The binder covers a mostly helical surface of the cell division protein ZapA from Gammaproteobacteria, where aliphatic and aromatic side chains lie among charged ones, with strands at the margins. It is a 78-residue minibinder that meets this surface mainly through helices 1 and 3.

Target sequence: MFEVKIILGENSYPLKISSKIVSDAQDYFNKLDADMNKGWKMSKSWVDNPNQVQRCQIVADRLFTSVHLGKKETAILMAAYILNQMPDVKTIDIDTTGNMEDTIFLKE

Starting binder: NNESDWERLERALLLALKKAKVFFKKTEGKKITMKLIDDAVAEAMAEANGDPEDVDAAKALKDNLIDLKFFQEADDQQ

Predicted complex (target, then binder):
């Protein structure tokens, strides 16, 4: 069981993510990685091959969109991707100003 | 969110992931289109036969596959 805090501006959302979700979502994560392997436009610039932190920032931007649209299961799935990549993260401080490269991953 | 809400979301997501595995196998090598998503969701809804938990899983499947389609389209915007 993972417990992570999502910060979206002034709002804070605790998420509980079971290890079963992470293990069952590997094919989904592989699809996300396959698309990011082709390169990604990160806010203002093109990145040919996003590194792990950059991929988590890209996915965190999708997490923000999912919360905004009320798609709770998708938000959990996006957080699960980040925890699969960075299992010791306790807080995801997501940028909401259009600069996804400003998103921060904290171990506390 | 109380524990009951989390348990419902988790069950719906886990069921949706099982259906997504079938979808990925059927669509291997293809771009994800709204037609493919709509067909998979319609099949999931038919299988649910009005069961609230299975309906929730079909809705989660739709949301997740639409998000993958947007991911795919972001890659195509270069």
């Amino acid at each position: 069981m993972f417990e992570v805090k999502i910060i979206l501006g002034e709002n804070s959302y605790p998420l509980k993510i079971s290890s079963k979700i992470v293990s069952d979502a590997q094919d989904y994560f592989n699809k996300l990685d396959a698309d990011m392997n082709k390169g990604w436009k990160m806010s203002k610039s093109w990145v040919d091959n996003p590194n792990q932190v950059q991929r988590c920032q890209i996915v965190a931007d999708r997490l923000f969109t999912s919360v905004h649209l009320g798609k709770k299961e998708t938000a959990i799935l996006m957080a699960a991707y980040i925890l699969n990549q960075m299992p010791d993260v306790k807080t995801i401080d997501i940028d909401t100003t259009g600069n996804m490269e400003d998103t921060i991953f904290l171990k506390e | 969110n109380n524990e009951s809400d989390w348990e419902r979301l988790e069950r719906a997501l886990l069921l949706a992931l099982k259906k997504a595995k079938v979808f990925f196998k059927k669509t291997e090598g293809k771009k994800i289109t709204m037609k493919l998503i709509d067909d998979a969701v319609a099949e999931a809804m038919a299988e649910a036969n009005g069961d609230p938990e299975d309906v929730d899983a079909a809705k989660a499947l739709k949301d997740n596959l639409i998000d993958l389609k947007f991911f795919q389209e972001a890659d195509d915007q270069q």

Every structure and every change in binding described here comes from computer prediction, not measurement. Each variant is made from the running best, initially the starting binder. Mutated positions always belong to the binder, and the residues they touch belong to ZapA.

## Variant 1

Binder E10 hydrogen-bonds to target S18 and touches I21, while binder L68 rests against Y28, K31 and L32. Does E to I at position 10, with L to I at position 68, improve binding?

Result: No, predicted binding declines sharply, and no reliable pose emerges. Losing a polar contact or putting a beta-branched side chain into either helix could be responsible.

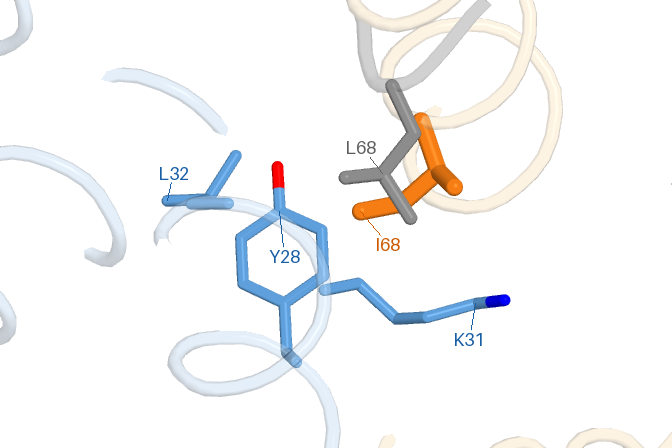
L to I at position 68, with the old side chain gray, the new one orange and target Y28, K31 and L32 blue. Each close-up shows one of several predicted models, with close polar atoms joined by dashes; the text goes by what most predictions agree on, which may be fewer bonds.

## Variant 2

On helix 1, L9 touches target K72, E73 and I76, and L14 touches K20, I21 and D24. How does L to D at both positions 9 and 14 rank against the running best?

Result: Below it in predicted binding. Binder D9 loses I76 and sits near E73, while D14 sits near D24. Repulsion between these acidic groups probably contributes.

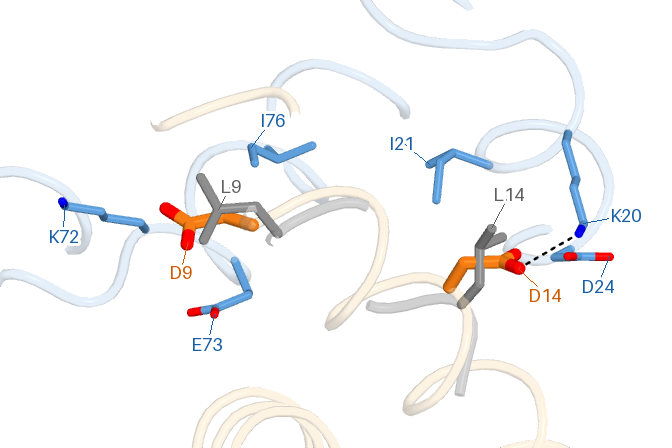
L to D at positions 9 and 14, with target I21, D24, E73 and I76.

## Variant 3

Binder L13 lies against target I21, E73 and I76, and binder F71 nestles among L32, M36, W40, I58 and R62. How does L to K at position 13, with F to N at position 71, rate?

Result: Very harmful to binding, the prediction suggests. The binder cannot be placed with confidence, plausibly because polar groups now face two largely hydrophobic patches.

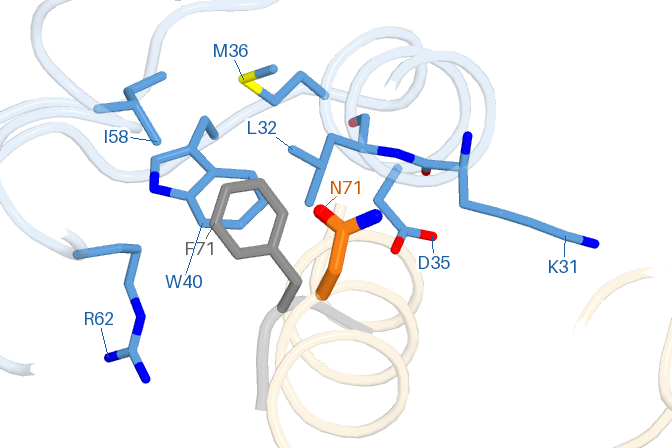
F to N at position 71, overlaid on the earlier pose near target L32, M36, W40 and I58.

## Variant 4

On helix 3, D67 forms a salt bridge with target R62 and touches T74, while F71 occupies the pocket by L32 and W40. Would D to V at position 67, with F to I at position 71, disrupt binding?

Result: No, it enhances predicted binding, and this becomes the running best. Binder V67 meets R62 and M78, and I71 meets L32, D35, W40 and R62. Nonpolar contact with M78 may outweigh the lost salt bridge, though neither mutation is tested alone.

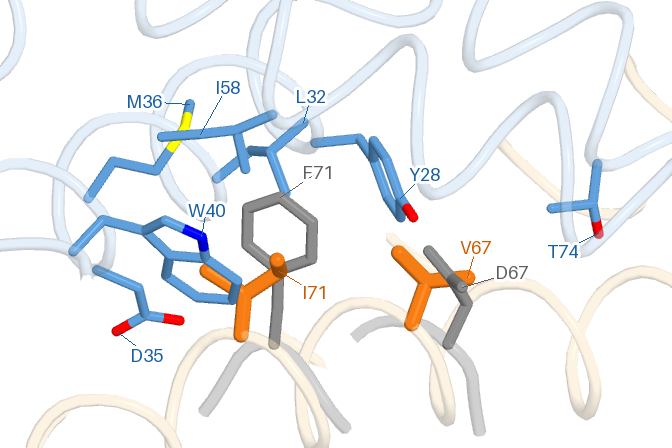
D to V at position 67 and F to I at position 71, with target L32, W40 and T74.

## Variant 5

Binder K21 touches target D27, and binder L68 leans on Y28, K31 and L32. Is binding improved by K to Y at position 21 and L to R at position 68?

Result: No, computed binding falls steeply, leaving the pose uncertain. Arginine may be unwelcome beside target K31, and tyrosine removes a positive charge near D27.

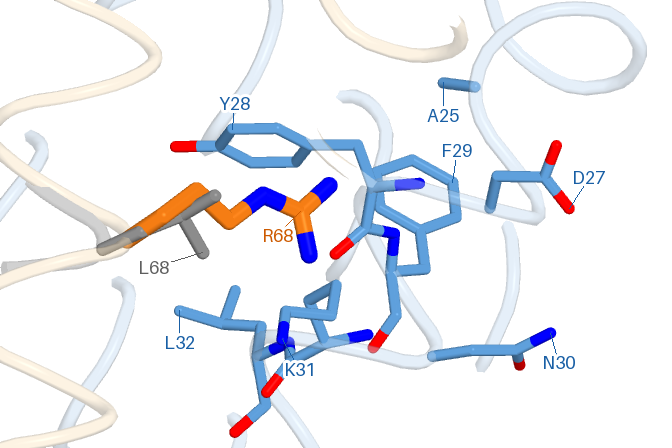
L to R at position 68, overlaid on the earlier pose near target Y28, K31 and L32.

## Variant 6

Binder E10 contacts target S18 and I21, and the binder's terminal Q78 touches W46. Where does E to D at position 10, with Q to I at position 78, rank?

Result: Far below the running best in modelled binding. Binder D10 keeps I21 but loses the hydrogen bond to S18, and I78 keeps W46. Aspartate's shorter reach and weaker helix preference may matter, but the contacts hardly explain so large a drop.

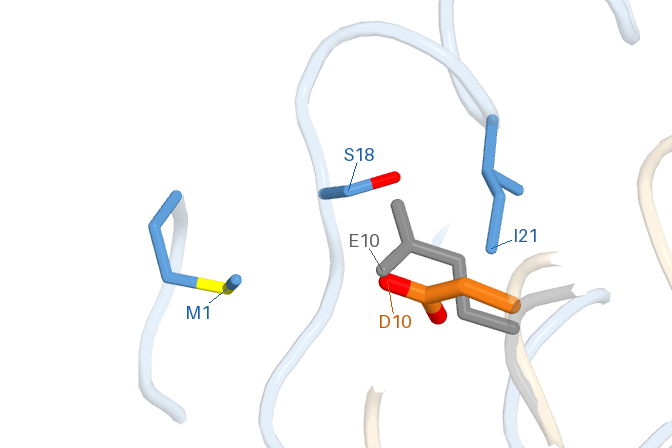
E to D at position 10, with target M1, S18 and I21.

## Variant 7

Binder L13 sits among target I21, E73, I76 and L77. Binder N64 hydrogen-bonds to T74, has a backbone hydrogen bond with Y28 and touches L77. What is the verdict on L to W at position 13 with N to V at position 64?

Result: Most likely very harmful to predicted binding. No dependable pose is found. Tryptophan may be too bulky here, and beta-branched valine may suit helix 3 poorly.

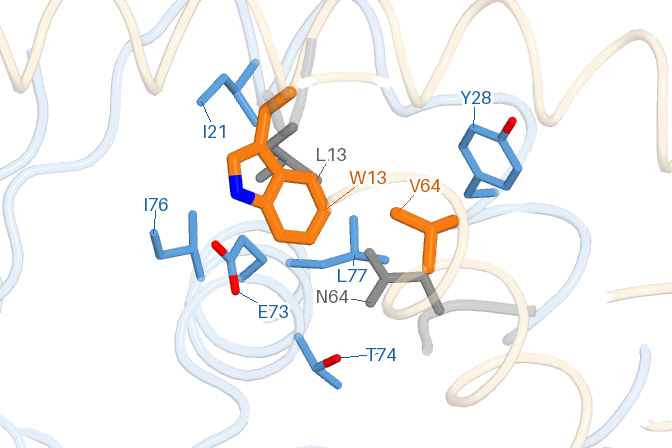
L to W at position 13 and N to V at position 64, with target I21, Y28, T74 and L77.

## Variant 8

Binder L17 covers target D24, A25 and L77, and binder A60 touches E73. Would L to H at position 17, with A to G at position 60, disrupt binding?

Result: Yes, modelled binding is badly disrupted, and the binder's placement is unclear. Histidine may be too polar beside A25 and L77, while glycine could loosen helix 3.

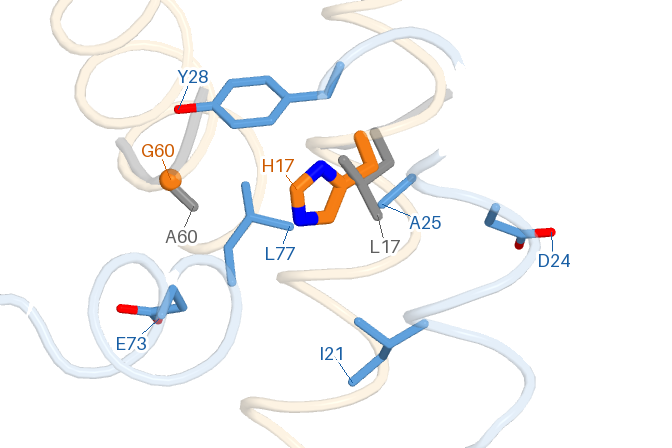
L to H at position 17 and A to G at position 60, overlaid on the earlier pose near target A25, E73 and L77.

## Variant 9

On helix 1, E10 meets target S18 and I21, and K21 meets D27. Does E to P at position 10, with K to F at position 21, bind better than the running best?

Result: No, it is predicted to bind far worse, with no trustworthy pose. Proline lacks the backbone NH that a helix needs and is a likely culprit, although the lost lysine may also count.

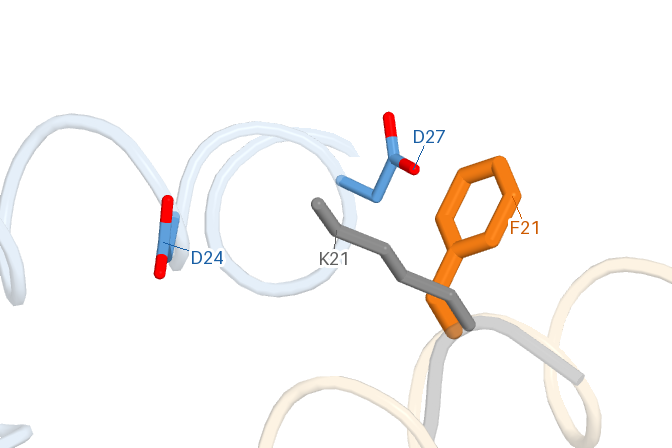
K to F at position 21, overlaid on the earlier pose near target D24 and D27.

## Variant 10

Binder A60 touches target E73, and binder V67 touches R62 and M78. How should A to N at position 60, with V to S at position 67, be ranked?

Result: Far below the running best in computed binding. Binder N60 still meets E73, but S67 only grazes Y28, R62, T74 and M78, and binder L13 loses L77. This fits a need for nonpolar bulk at position 67, without clearing the asparagine.

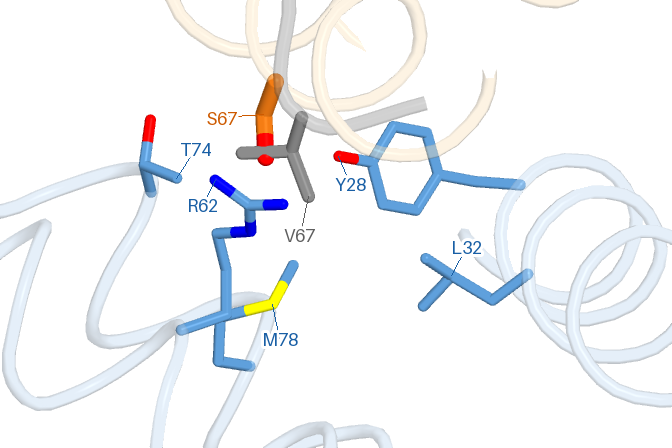
V to S at position 67, with target Y28, R62, T74 and M78.

## Variant 11

Binder N64 engages target Y28, T74 and L77, while binder Q72 just brushes D35. How does N to H at position 64, with Q to R at position 72, rate as a modification?

Result: Very harmful to expected binding. There is no reliable pose to explain it, but the histidine ring may fit poorly between Y28 and T74.

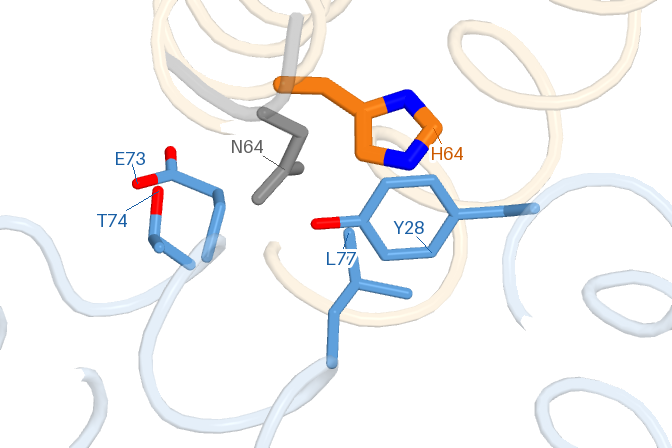
N to H at position 64, with target Y28, T74 and L77.

## Variant 12

Binder N1 has no lasting contact with ZapA, whereas binder L17 lies on D24, A25 and L77. Would N to L at position 1, with L to E at position 17, upset binding?

Result: Yes, predicted binding suffers severely, and the pose is unresolved. Glutamate is the likelier cause, since it would replace hydrophobic packing with a negative charge beside target D24.

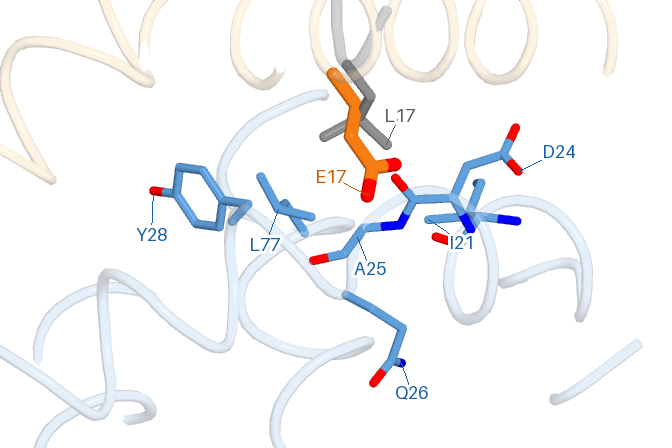
L to E at position 17, overlaid on the earlier pose near target D24, A25 and L77.

## Variant 13

Binder L9 touches target K72, E73 and I76, and binder D75 touches K38. Does L to A at position 9, with D to G at position 75, improve on the running best?

Result: Yes, computed binding improves, and both mutations are carried forward. Binder A9 keeps K72 and E73, while G75 hardly meets the target. Binder D5 gains K72, and W6 trades K16 for K72 and A75, although E10 loses its hydrogen bond to S18. The smaller alanine may let helix 1 settle differently, but glycine could contribute too.

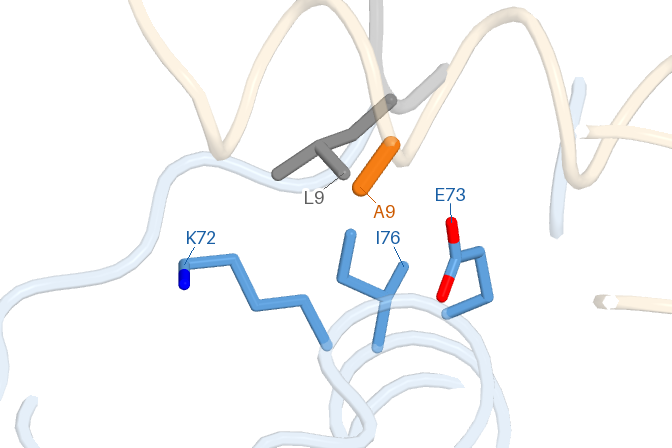
L to A at position 9, with target K72, E73 and I76.

## Variant 14

Binder F70 rests on target W40 and R62, and binder Q78 on W46. Where does F to L at position 70, with Q to R at position 78, stand?

Result: About level in predicted binding, so the running best stays. Binder R78 keeps W46 and adds a salt bridge with D48, but L70 only skims R62, and binder I71 loses D35 and R62. Gains and losses may cancel.

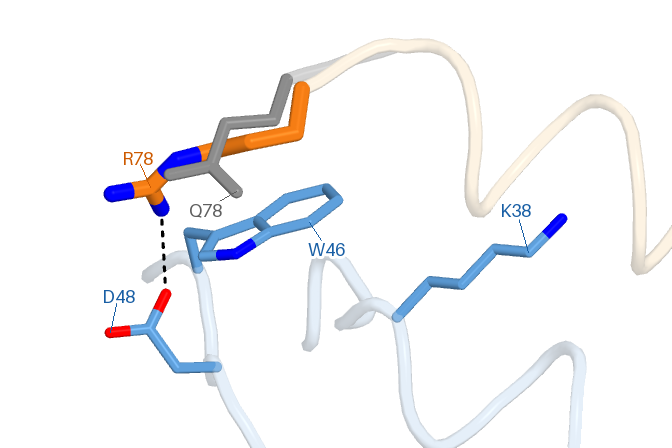
Q to R at position 78, with target K38, W46 and D48.

## Variant 15

Binder F24 touches target D27 and Y28, and binder I71 touches L32, D35, M36, W40 and R62. How does F to I at position 24, with I to F at position 71, rate?

Result: Most likely beneficial to modelled binding, and this becomes the running best. Binder I24 keeps Y28, while F71 gives up D35 and reaches I58 and V59. The ring probably fills this hydrophobic pocket more fully, though its effect cannot be separated from that of I24.

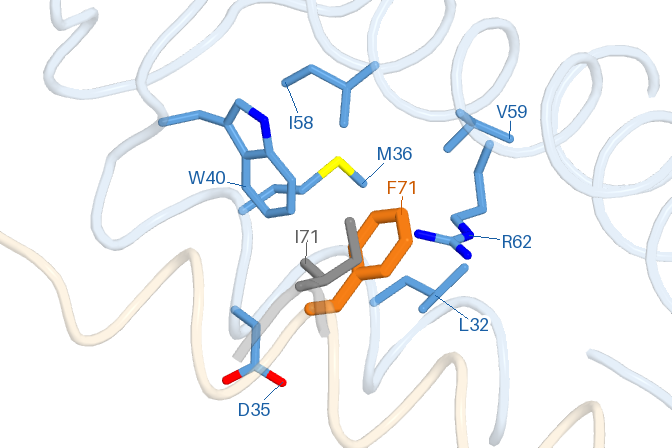
I to F at position 71, with target L32, M36, W40, I58 and V59.

## Variant 16

Binder L14 lies against target K20 and I21, and binder L68 against Y28, K31 and L32. Would L to A at position 14, with L to Y at position 68, disrupt binding?

Result: No, predicted binding looks undisturbed, and the running best is retained. Binder A14 has little contact with I21. Y68 loses L32 but keeps Y28 and K31, adding a backbone hydrogen bond with Y28. An aromatic ring seems an acceptable substitute for leucine here.

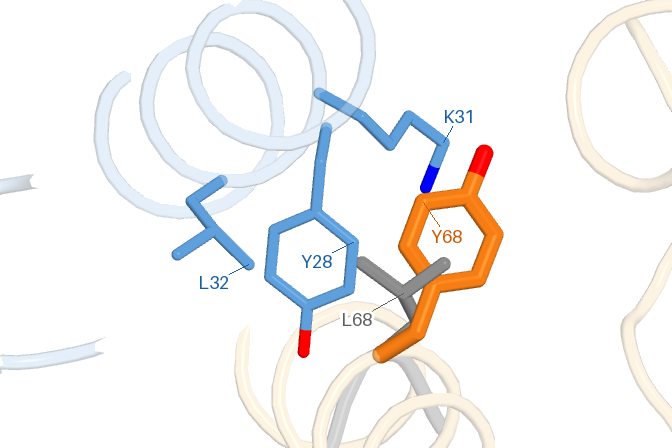
L to Y at position 68, with target Y28, K31 and L32.

## Variant 17

Binder L13 contacts target I21, E73, I76 and L77, and binder L68 contacts Y28, K31 and L32. Does L to K at both positions 13 and 68 improve binding?

Result: No, expected binding declines greatly, with no convincing pose. Both lysines would bring charge into hydrophobic contacts, and target K31 may also repel the one at position 68.

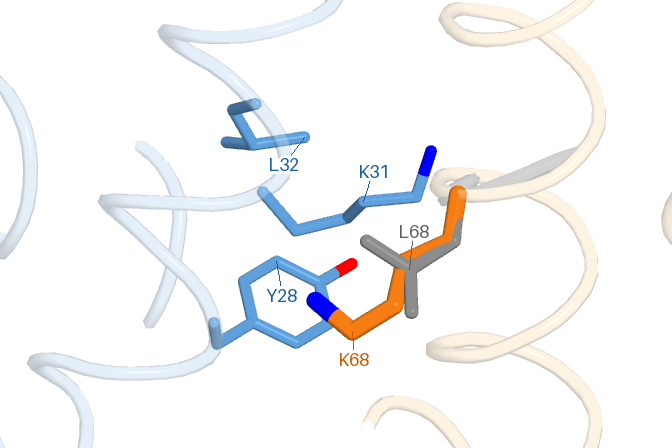
L to K at position 68, overlaid on the earlier pose near target Y28, K31 and L32.

## Variant 18

Binder N64 has hydrogen bonds with target Y28 and T74 and touches L77, while binder F70 meets W40 and R62. How does N to L at position 64, with F to E at position 70, rank?

Result: Roughly level with the running best in computed binding, and it is not adopted. Binder L64 keeps Y28 and L77 but loses T74, while E70 loses W40 and forms a salt bridge with R62. Leucine's packing and the new charge pair may offset those losses.

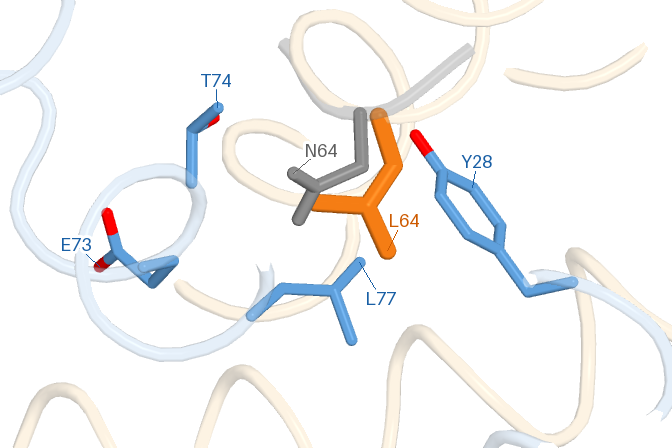
N to L at position 64, with target Y28, T74 and L77.

## Variant 19

Binder E43, on helix 2, has no stable target contact, and binder F70 touches W40 and R62. What is the verdict on E to K at position 43 with F to E at position 70?

Result: Most likely neutral for predicted binding, so neither mutation is kept. Binder K43 stays off the interface, E70 again pairs with R62, and V67 loses M78. The salt bridge may compensate for the missing ring.

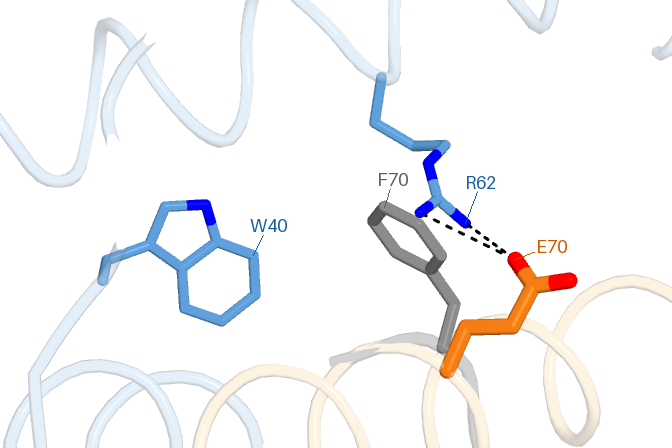
F to E at position 70, with target W40 and R62.

## Which design ranks highest?

The overall best is variant 15, with a confidently modelled interface and far better predicted binding than the start. It carries L to A at position 9, F to I at position 24, D to V at position 67 and D to G at position 75. Position 71 is back to phenylalanine.

Final binder: NNESDWERAERALLLALKKAKVFIKKTEGKKITMKLIDDAVAEAMAEANGDPEDVDAAKALKDNLIVLKFFQEAGDQQ

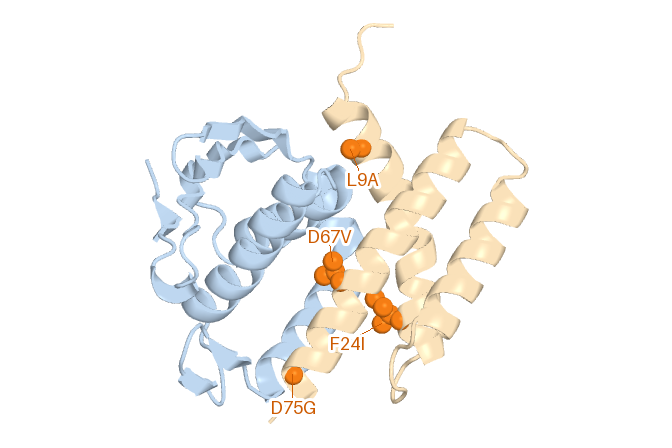
The final complex, with ZapA pale blue, the binder pale orange and side chains that differ from the start as orange spheres.

## What does ZapA want from a binder?

Because the mutations come in pairs, preferences at single positions are inferences. On binder helix 1, the predictions favor leucines at 13 and 17 against target I21, A25, I76 and L77, with glutamate at 10 beside S18. Binder W6, never varied, extends the hydrophobic contact, and alanine suffices at 9.

On helix 3, they favor valine at 67 against target R62 and M78, leucine or tyrosine at 68 against Y28, and phenylalanine at 71 in the pocket lined by L32, M36, W40, I58 and V59. Position 60 fares best as alanine, 64 accepts asparagine or leucine, and 70 tolerates phenylalanine, leucine or glutamate.

The predictions disfavor variants with charged or polar residues at 13, 17 or 71, positive charge or isoleucine at 68, and aspartates at 9 and 14 facing the target's acids. They also argue against tryptophan at 13, valine or histidine at 64, serine at 67, aromatics at 21, and isoleucine, aspartate or proline at 10.